User: The target is the tRNA threonylcarbamoyladenosine biosynthesis protein TsaE, from Saccharospirillaceae.

Target sequence: MPAFGAQLAKACRSGSVIYLQGTLGMGKTTLSRCVVEATGWQGRVKSPTYTLVEQYSGNLVEALHFDLYRLADPEELEFLGVRDFDQHQAIWLIEWPERGAGLLPPADIEVYFEDAQNSRKLRLVACSDKGAQQLQQMEAMA

Starting minibinder: PTVSIRRLPDGSIMVLLIRRKRPDDPPPGQAGYAGNYVRADFLIETLAELRRLLREFLAEVAQ

Folding the sequences together gives this model.
Amino acid sequence: MPAFGAQLAKACRSGSVIYLQGTLGMGKTTLSRCVVEATGWQGRVKSPTYTLVEQYSGNLVEALHFDLYRLADPEELEFLGVRDFDQHQAIWLIEWPERGAGLLPPADIEVYFEDAQNSRKLRLVACSDKGAQQLQQMEAMA
Amino acid sequence: PTVSIRRLPDGSIMVLLIRRKRPDDPPPGQAGYAGNYVRADFLIETLAELRRLLREFLAEVAQ
């Protein structure tokens, strides 16, 4: 997980909107922490379970970590000022993105957390030209 | 189509697939994206899982 998180953060340092798909306990929060730490953030990484969003000013790139599991009304995202966050130059890590449908920026990359017979599998699918370039950069940097 | 396989420092394996998009690809919901289908899979290494993943990739590109 940490090596993958570091590669993802490096490939996405120009900014990316990343949807984290999957059920509870599949590793979404763990990946999010690994990416935040890979941005060069030195502080505590807090769970956004109650705040819905946490912002981190890393040395490499900014990170925004959303956990929308508890989102009752999509309009709550407007109270958080989601439209005021500049999506360029930041990595958006969005858990439970379906809860905020219509109010979130469109994804560049979707990450699917899957079980595969005694192993864990992450599947990343590009959703934009930017996402496609970023996934290809991850391969080249390995 | 391109299939690329890399081993990461933590022992996991990354498999990158690049091919032309097909009308029935299971898209993640991005309307209007017209580029190639690009997918990266990451797994904790077992030979059996790698073999299954490669068979899946080869079947996808054989169409």

Model: However plausible they seem, all structures and binding effects here are computed, not measured.

User: Is changing the binder's Arg6 to Phe harmful or helpful?

Model: Very harmful, the predictions say. Arg6, on the first strand, lies against target Glu139 and Ala142 and forms a salt bridge with the glutamate. With Phe, the binder cannot be placed reliably, possibly because the ring offers that acid no partner.

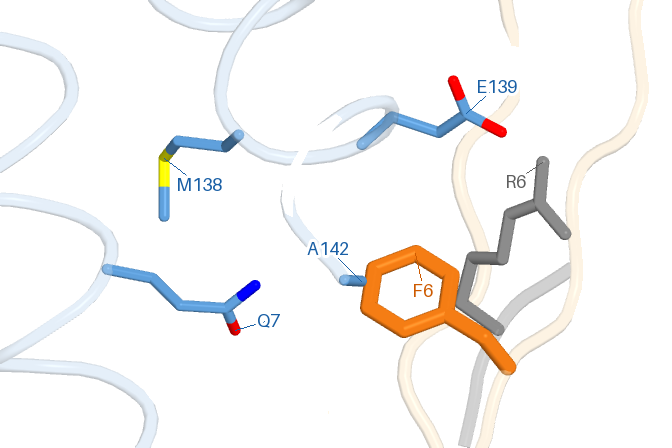
Arg6 to Phe, overlaid on the earlier pose, with the old side chain gray, the new one orange, and target Gln7, Met138, Glu139 and Ala142 blue. In every panel, a dashed line is a polar contact in that particular model; some don't hold up in repeat predictions, and the text doesn't count them.

User: Are Leu8 to Tyr, Leu16 to Asn and Asp41 to Ser together expected to increase the binder's affinity?

Model: No; a decrease is expected, and the pose becomes uncertain. Leu8 only grazes the target, but Leu16, on the second strand, rests on target Gln136 and Glu139, while Asp41, on the third, pairs with target Arg123. Losing either the hydrophobic cover or the salt bridge could matter.

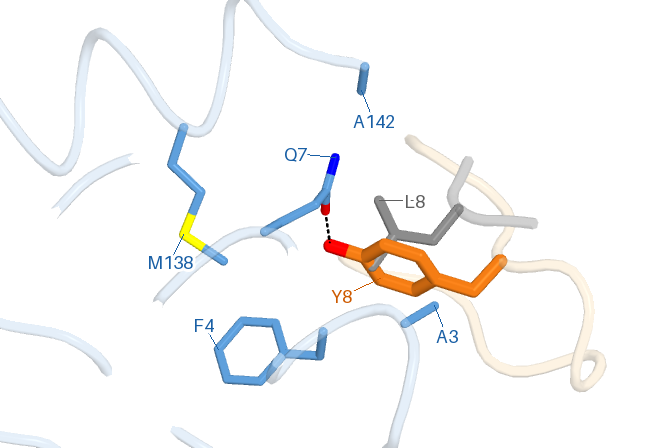
Leu8 to Tyr, near target Ala3, Phe4, Gln7, Met138 and Ala142.

User: How does Ala40 to Glu look for binding?

Model: Poor; predicted binding deteriorates. Ala40 ties the binder's third strand to target Leu124 through a backbone hydrogen bond. Glu finds no lasting contact, the binder shifts, and its Arg6 loses the salt bridge. A long acidic side chain seems to fit this strand pairing badly.

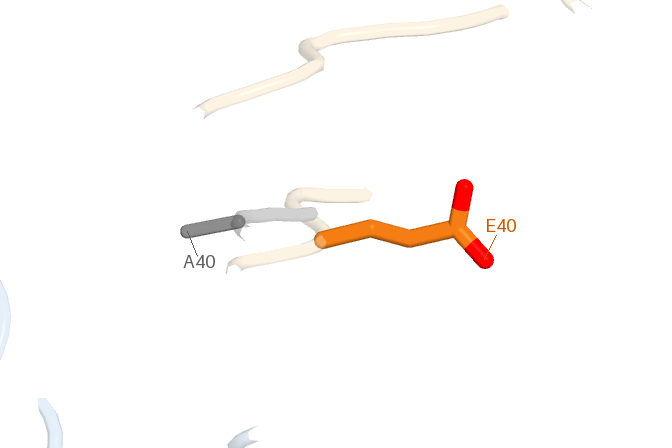
Ala40 to Glu, with the old binder overlaid on the new pose and no target residue close enough to draw.

User: Is the Arg39 to Ile variant a stronger binder?

Model: No, it is predicted to be much weaker. Arg39, also on the third strand, lies across target Arg123 and Val125. Removing a positive charge beside another might seem useful, yet Ile leaves no dependable pose. The contacts don't explain so large a loss.

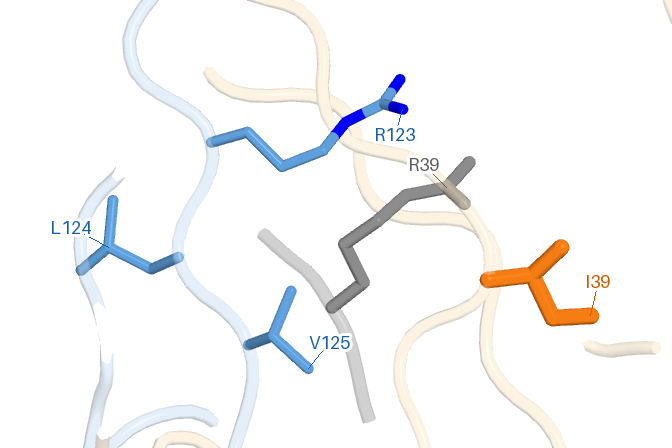
Arg39 to Ile, overlaid on the earlier pose, with target Arg123, Leu124 and Val125.

User: Is combining Leu8 to Ile, Tyr33 to His and Val38 to Ile harmful or helpful?

Model: Neither, apparently; modelled binding is about the same. The binder shifts, bringing Ile8 onto target Ala3 and Phe4 and pairing Asp41's backbone with target Leu124. However, His33 gives up Tyr's hold on the target loop from Cys127 to Asp129, and Ile38 loses Val's contacts with target Ala126, Ala132 and Leu135. Gains and losses may cancel.

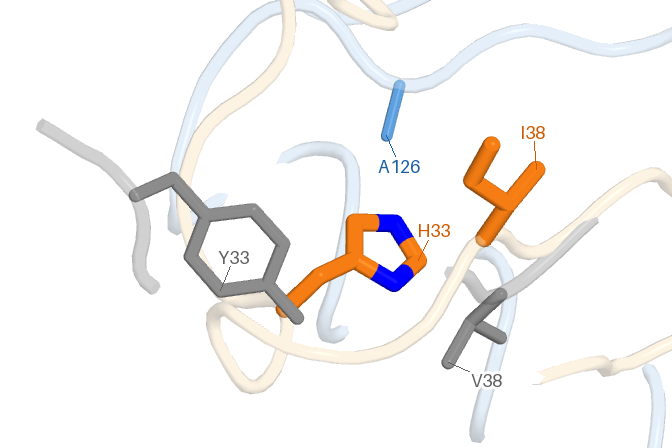
Tyr33 to His and Val38 to Ile, with the old binder overlaid on the new pose, beside target Ala126.

User: Are Ser4 to Tyr and Ala40 to Val expected to increase affinity?

Model: No; a large decrease is expected, with no convincing pose. Ser4, on the first strand, hydrogen bonds to target Glu139, and Ala40 pairs with target Leu124. A bulky ring or a branched side chain could disturb those bonds, but the two effects can't be separated.

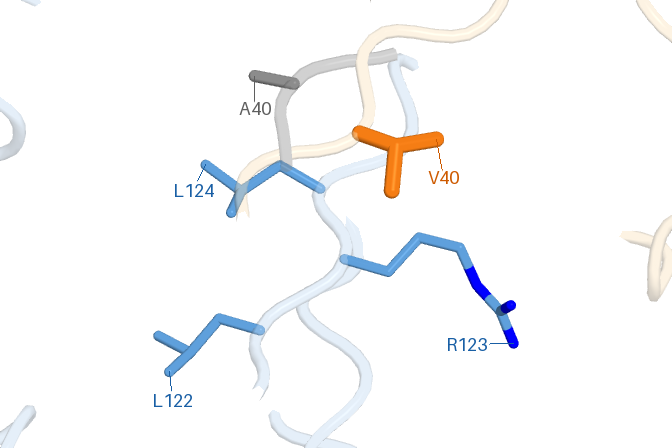
Ala40 to Val, with target Leu122, Arg123 and Leu124.

User: How do Ala40 to Arg and Asp41 to Leu look for binding?

Model: Promising: predicted binding improves, and this replaces the starting sequence as the best design so far. The backbone bond to target Leu124 passes from binder position 40 to 41, suggesting that the strand slides by one residue. Asp41's salt bridge to target Arg123 goes, and Leu41 settles among target Phe4, Leu124, Leu135 and Met138, while Arg40 makes little contact. Binder Leu8 and Met14 also reach target Phe4. Covering this hydrophobic patch plausibly drives the gain, though neither edit is tested alone.

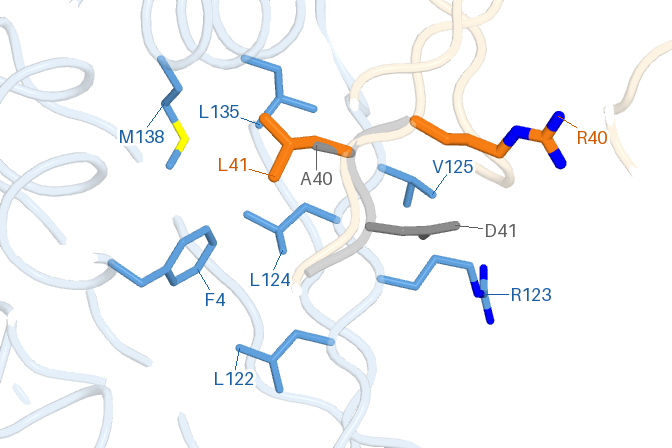
Asp41 to Leu and Ala40 to Arg, with target Phe4, Leu122 through Val125, Leu135 and Met138.

User: On that background, is the Ser4 to Lys variant a stronger binder?

Model: No, it is weaker in the predictions. Lys stays against target Glu139 and trades serine's hydrogen bond for a salt bridge. That charge pair may not repay the cost of holding a long, flexible side chain still.

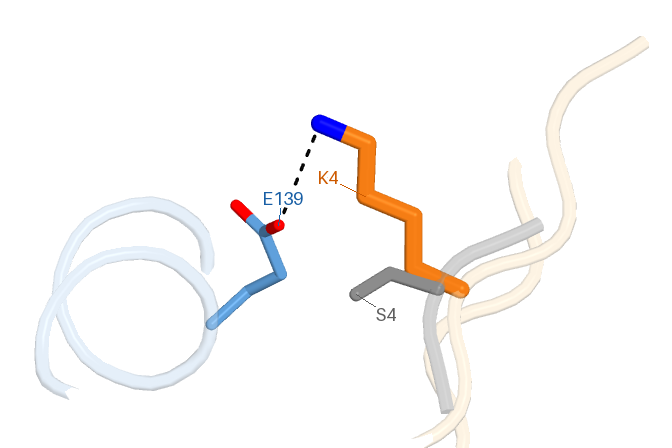
Ser4 to Lys, beside target Glu139.

User: Is pairing Leu8 to Met with Glu45 to Asn harmful or helpful?

Model: Harmful, by the computed result. Met8 keeps target Ala3 and Phe4 and adds Gln7. In the loop after the third strand, Asn45 retains the hydrogen bond to target Arg120's backbone but loses Glu's packing against Ser119 and Arg120. Binder Glu49 also leaves target Ala116, so loosening at this end may be responsible.

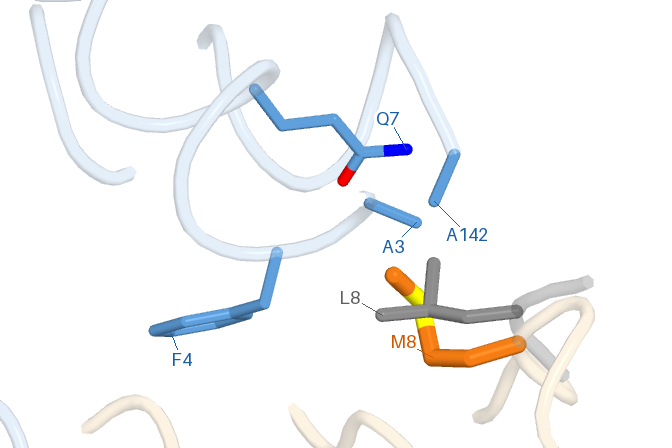
Leu8 to Met, with target Ala3, Phe4, Gln7 and Ala142.

User: Is Glu45 to Ile expected to increase affinity?

Model: No; a sharp decrease is expected, and the binder has no reliable placement. Ile's side chain cannot hydrogen bond to target Arg120's backbone as Glu's can, and a branched hydrocarbon probably suits this polar spot poorly.

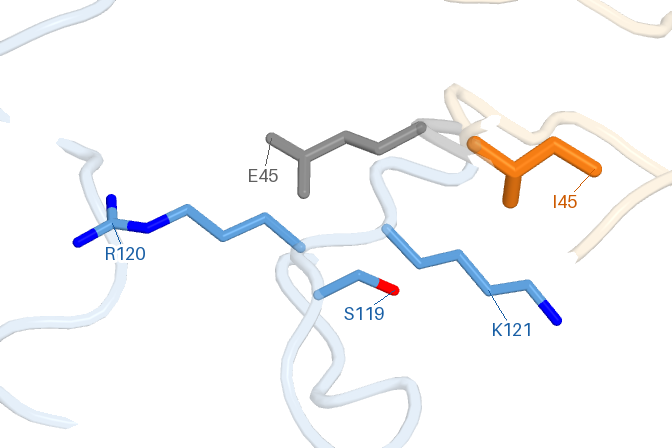
Glu45 to Ile, overlaid on the earlier pose, with target Ser119, Arg120 and Lys121.

User: How does Leu8 to Phe look for binding?

Model: Promising: modelled binding improves, making this the best design so far. Phe keeps Leu's contacts with target Ala3 and Phe4 and extends to Gln7. Binder Arg6 exchanges its salt bridge with target Glu139 for a hydrogen bond to Gln7. The broad ring probably covers this target helix more fully.

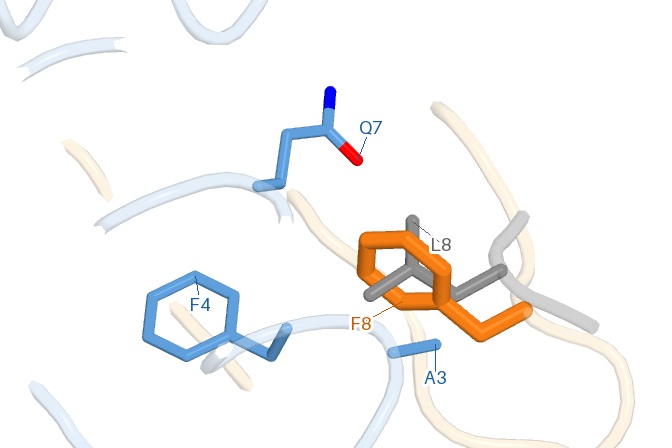
Leu8 to Phe, against target Ala3, Phe4 and Gln7.

User: With Phe8 kept, is the Arg39 to Tyr variant a stronger binder?

Model: No, it is predicted to bind about as well, so Arg stays. In the shifted strand, Arg39 rests on target Ala132. Tyr keeps that contact, reaches target Ala126 and Gln136, and forms a backbone hydrogen bond with Ala126. Why these additions bring no benefit is unclear.

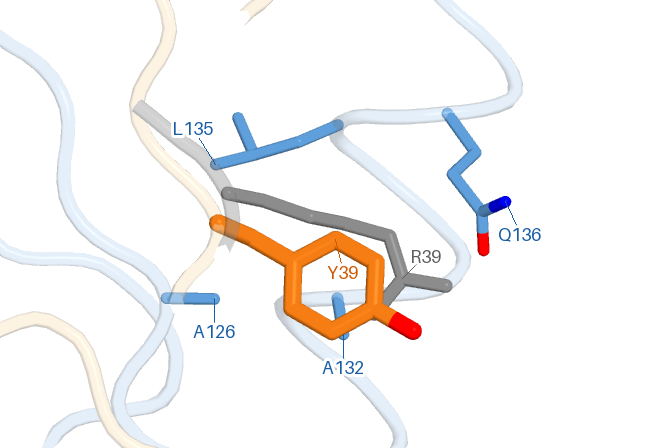
Arg39 to Tyr, with target Ala126, Ala132, Leu135 and Gln136.

User: Are Ser4 to Lys and Glu45 to Asp together harmful or helpful?

Model: Very harmful, according to the predictions. Lys4 loses serine's contact with target Glu139, although Asp45 still holds target Ser119 and Arg120. Binder Leu41 also comes off target Phe4, and binder Arg6 off target Gln7, so the damage may extend to the hydrophobic center of the interface.

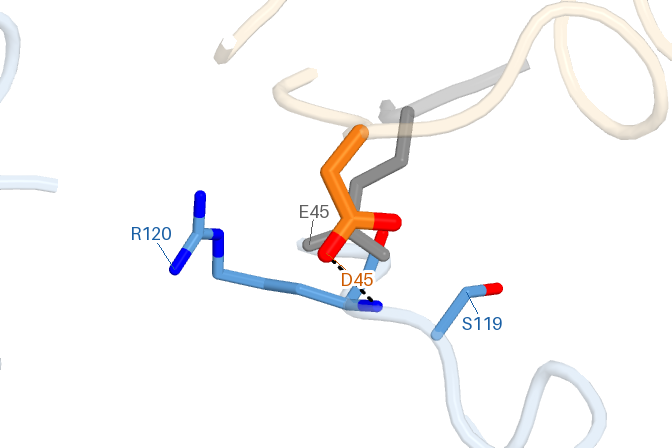
Glu45 to Asp, with target Ser119 and Arg120.

User: Is Ala31 to Gly with Glu45 to Asp expected to increase affinity?

Model: No; a decrease is expected. Binder loop position 31 only skims the target either way. Asp45 gains a salt bridge with target Arg120 but loses Ser119, and binder Glu49 leaves target Ala116. Glutamate's extra length may matter more than the new charge pair.

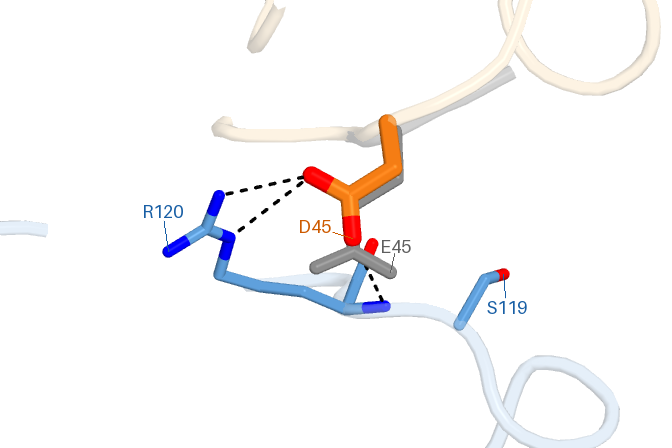
Glu45 to Asp, beside target Ser119 and Arg120.

User: How do Ile18 to Val, Phe42 to Trp and Leu53 to Ile look for binding?

Model: Poor; computed binding deteriorates. Position 18, on the second strand, still just brushes target Gln136, and Trp42 lies on target Lys121 and Arg123 as Phe does. Position 53, in the binder's helix, loses a faint contact with target Lys121. Binder Ile44 leaves that lysine too, and binder Glu49 leaves target Ala116. No single edit can be blamed.

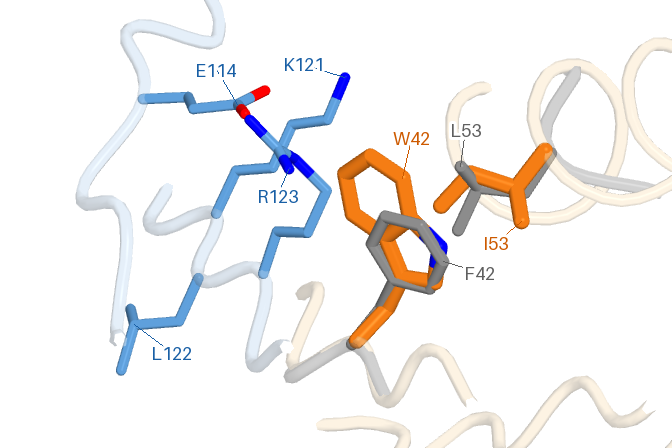
Phe42 to Trp and Leu53 to Ile, with target Glu114, Lys121, Leu122 and Arg123.

User: Is the variant with Phe8 to Leu, Tyr33 to Gly and Arg39 to Val a stronger binder?

Model: Yes, it is predicted to be stronger and becomes the best design so far. Val39 keeps target Ala132, adds Ala126 and Leu135, and extends the backbone pairing to Ala126. Leu8 retains only target Phe4, and position 33 stays marginal, while binder Arg6 and Met14 settle onto target Glu139. Tyr39 makes the same backbone bond without benefit, so valine's compact fit against Leu135 may matter, though the other edits could contribute.

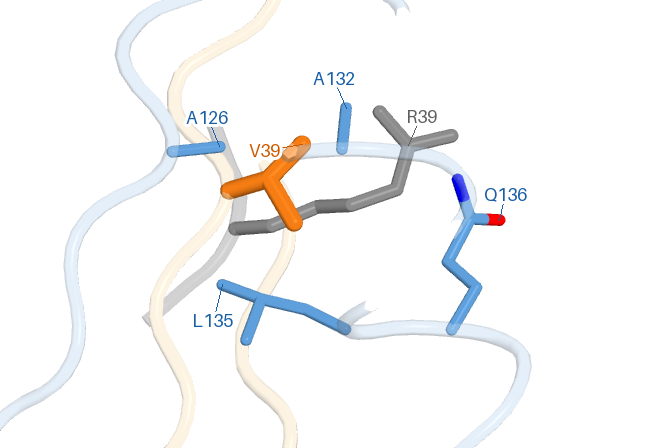
Arg39 to Val, with target Ala126, Ala132, Leu135 and Gln136.

User: From there, is Leu41 to Asp harmful or helpful?

Model: Very harmful in the predictions, with no trustworthy pose. Leu41 nestles among target Phe4, Leu124, Leu135 and Met138, where a carboxylate would presumably be buried without a partner. This single edit supports a central role for the leucine.

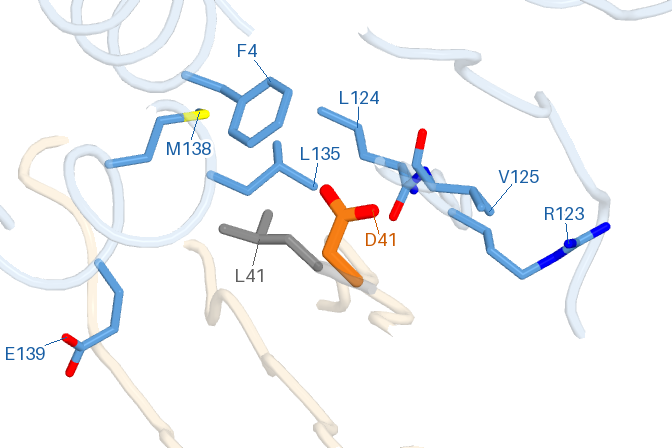
Leu41 to Asp, overlaid on the earlier pose, with target Phe4, Arg123 through Val125, Leu135, Met138 and Glu139.

User: Is Ala31 to Gly alone expected to increase affinity?

Model: No; little change is expected, so Ala stays. Ala31 now touches target Pro106, whereas Gly merely grazes target Val125. The methyl group seems dispensable, which hints that Asp45 causes the loss when those two edits are paired, although the background differs.

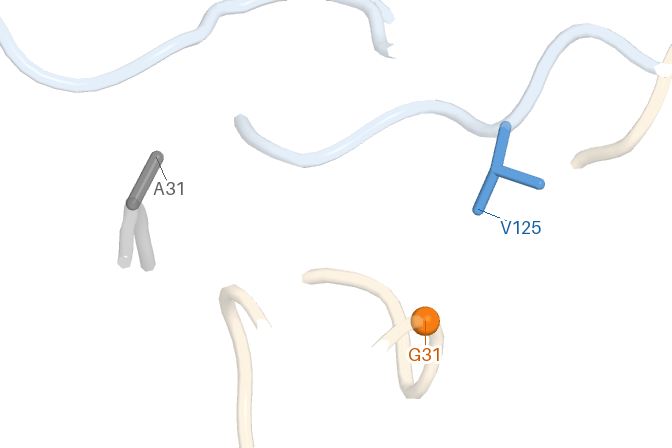
Ala31 to Gly, with the old binder overlaid on the new pose, near target Val125.

User: Which design is best overall?

Model: The one carrying Tyr33 to Gly, Arg39 to Val, Ala40 to Arg and Asp41 to Leu, with position 8 back at Leu. It is predicted to bind far better than the start, with a confidently modelled interface.

Its sequence: PTVSIRRLPDGSIMVLLIRRKRPDDPPPGQAGGAGNYVVRLFLIETLAELRRLLREFLAEVAQ

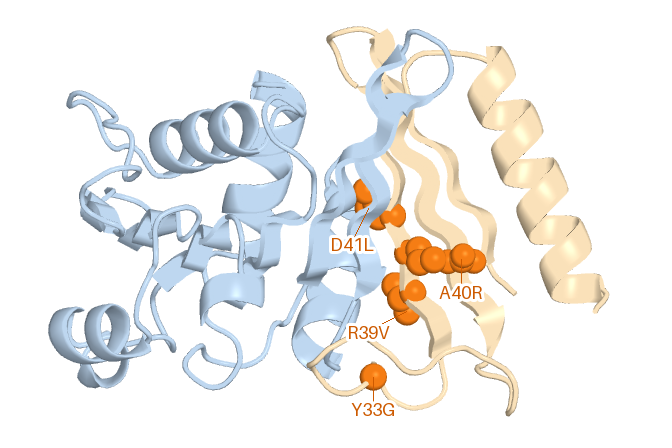
The whole final complex, with the target pale blue, the binder pale orange and side chains that differ from the start as orange spheres.

User: What does this target want from a binder?

Model: The predictions favor a strand whose positions 39, 41 and 43 pair with the backbone of target Ala126, Leu124 and Leu122. Their side chains, Val, Leu and Leu, cover the hydrophobic surface around target Phe4, Leu135 and Met138, helped by binder Met14 and Leu or Phe at position 8. Binder Phe42 lies over target Lys121 and Arg123, and binder Leu16 over target Gln136 and Glu139.

At the edges they favor polar residues: binder Ser4 and Arg6 beside target Glu139, and binder Glu45 reaching target Ser119 and Arg120. They disfavor Asp at binder position 41 once it faces the hydrophobic patch, Glu at 40 in the starting pose, Phe at 6, larger residues at 4, and shorter or nonpolar ones at 45, even when an edit adds a salt bridge.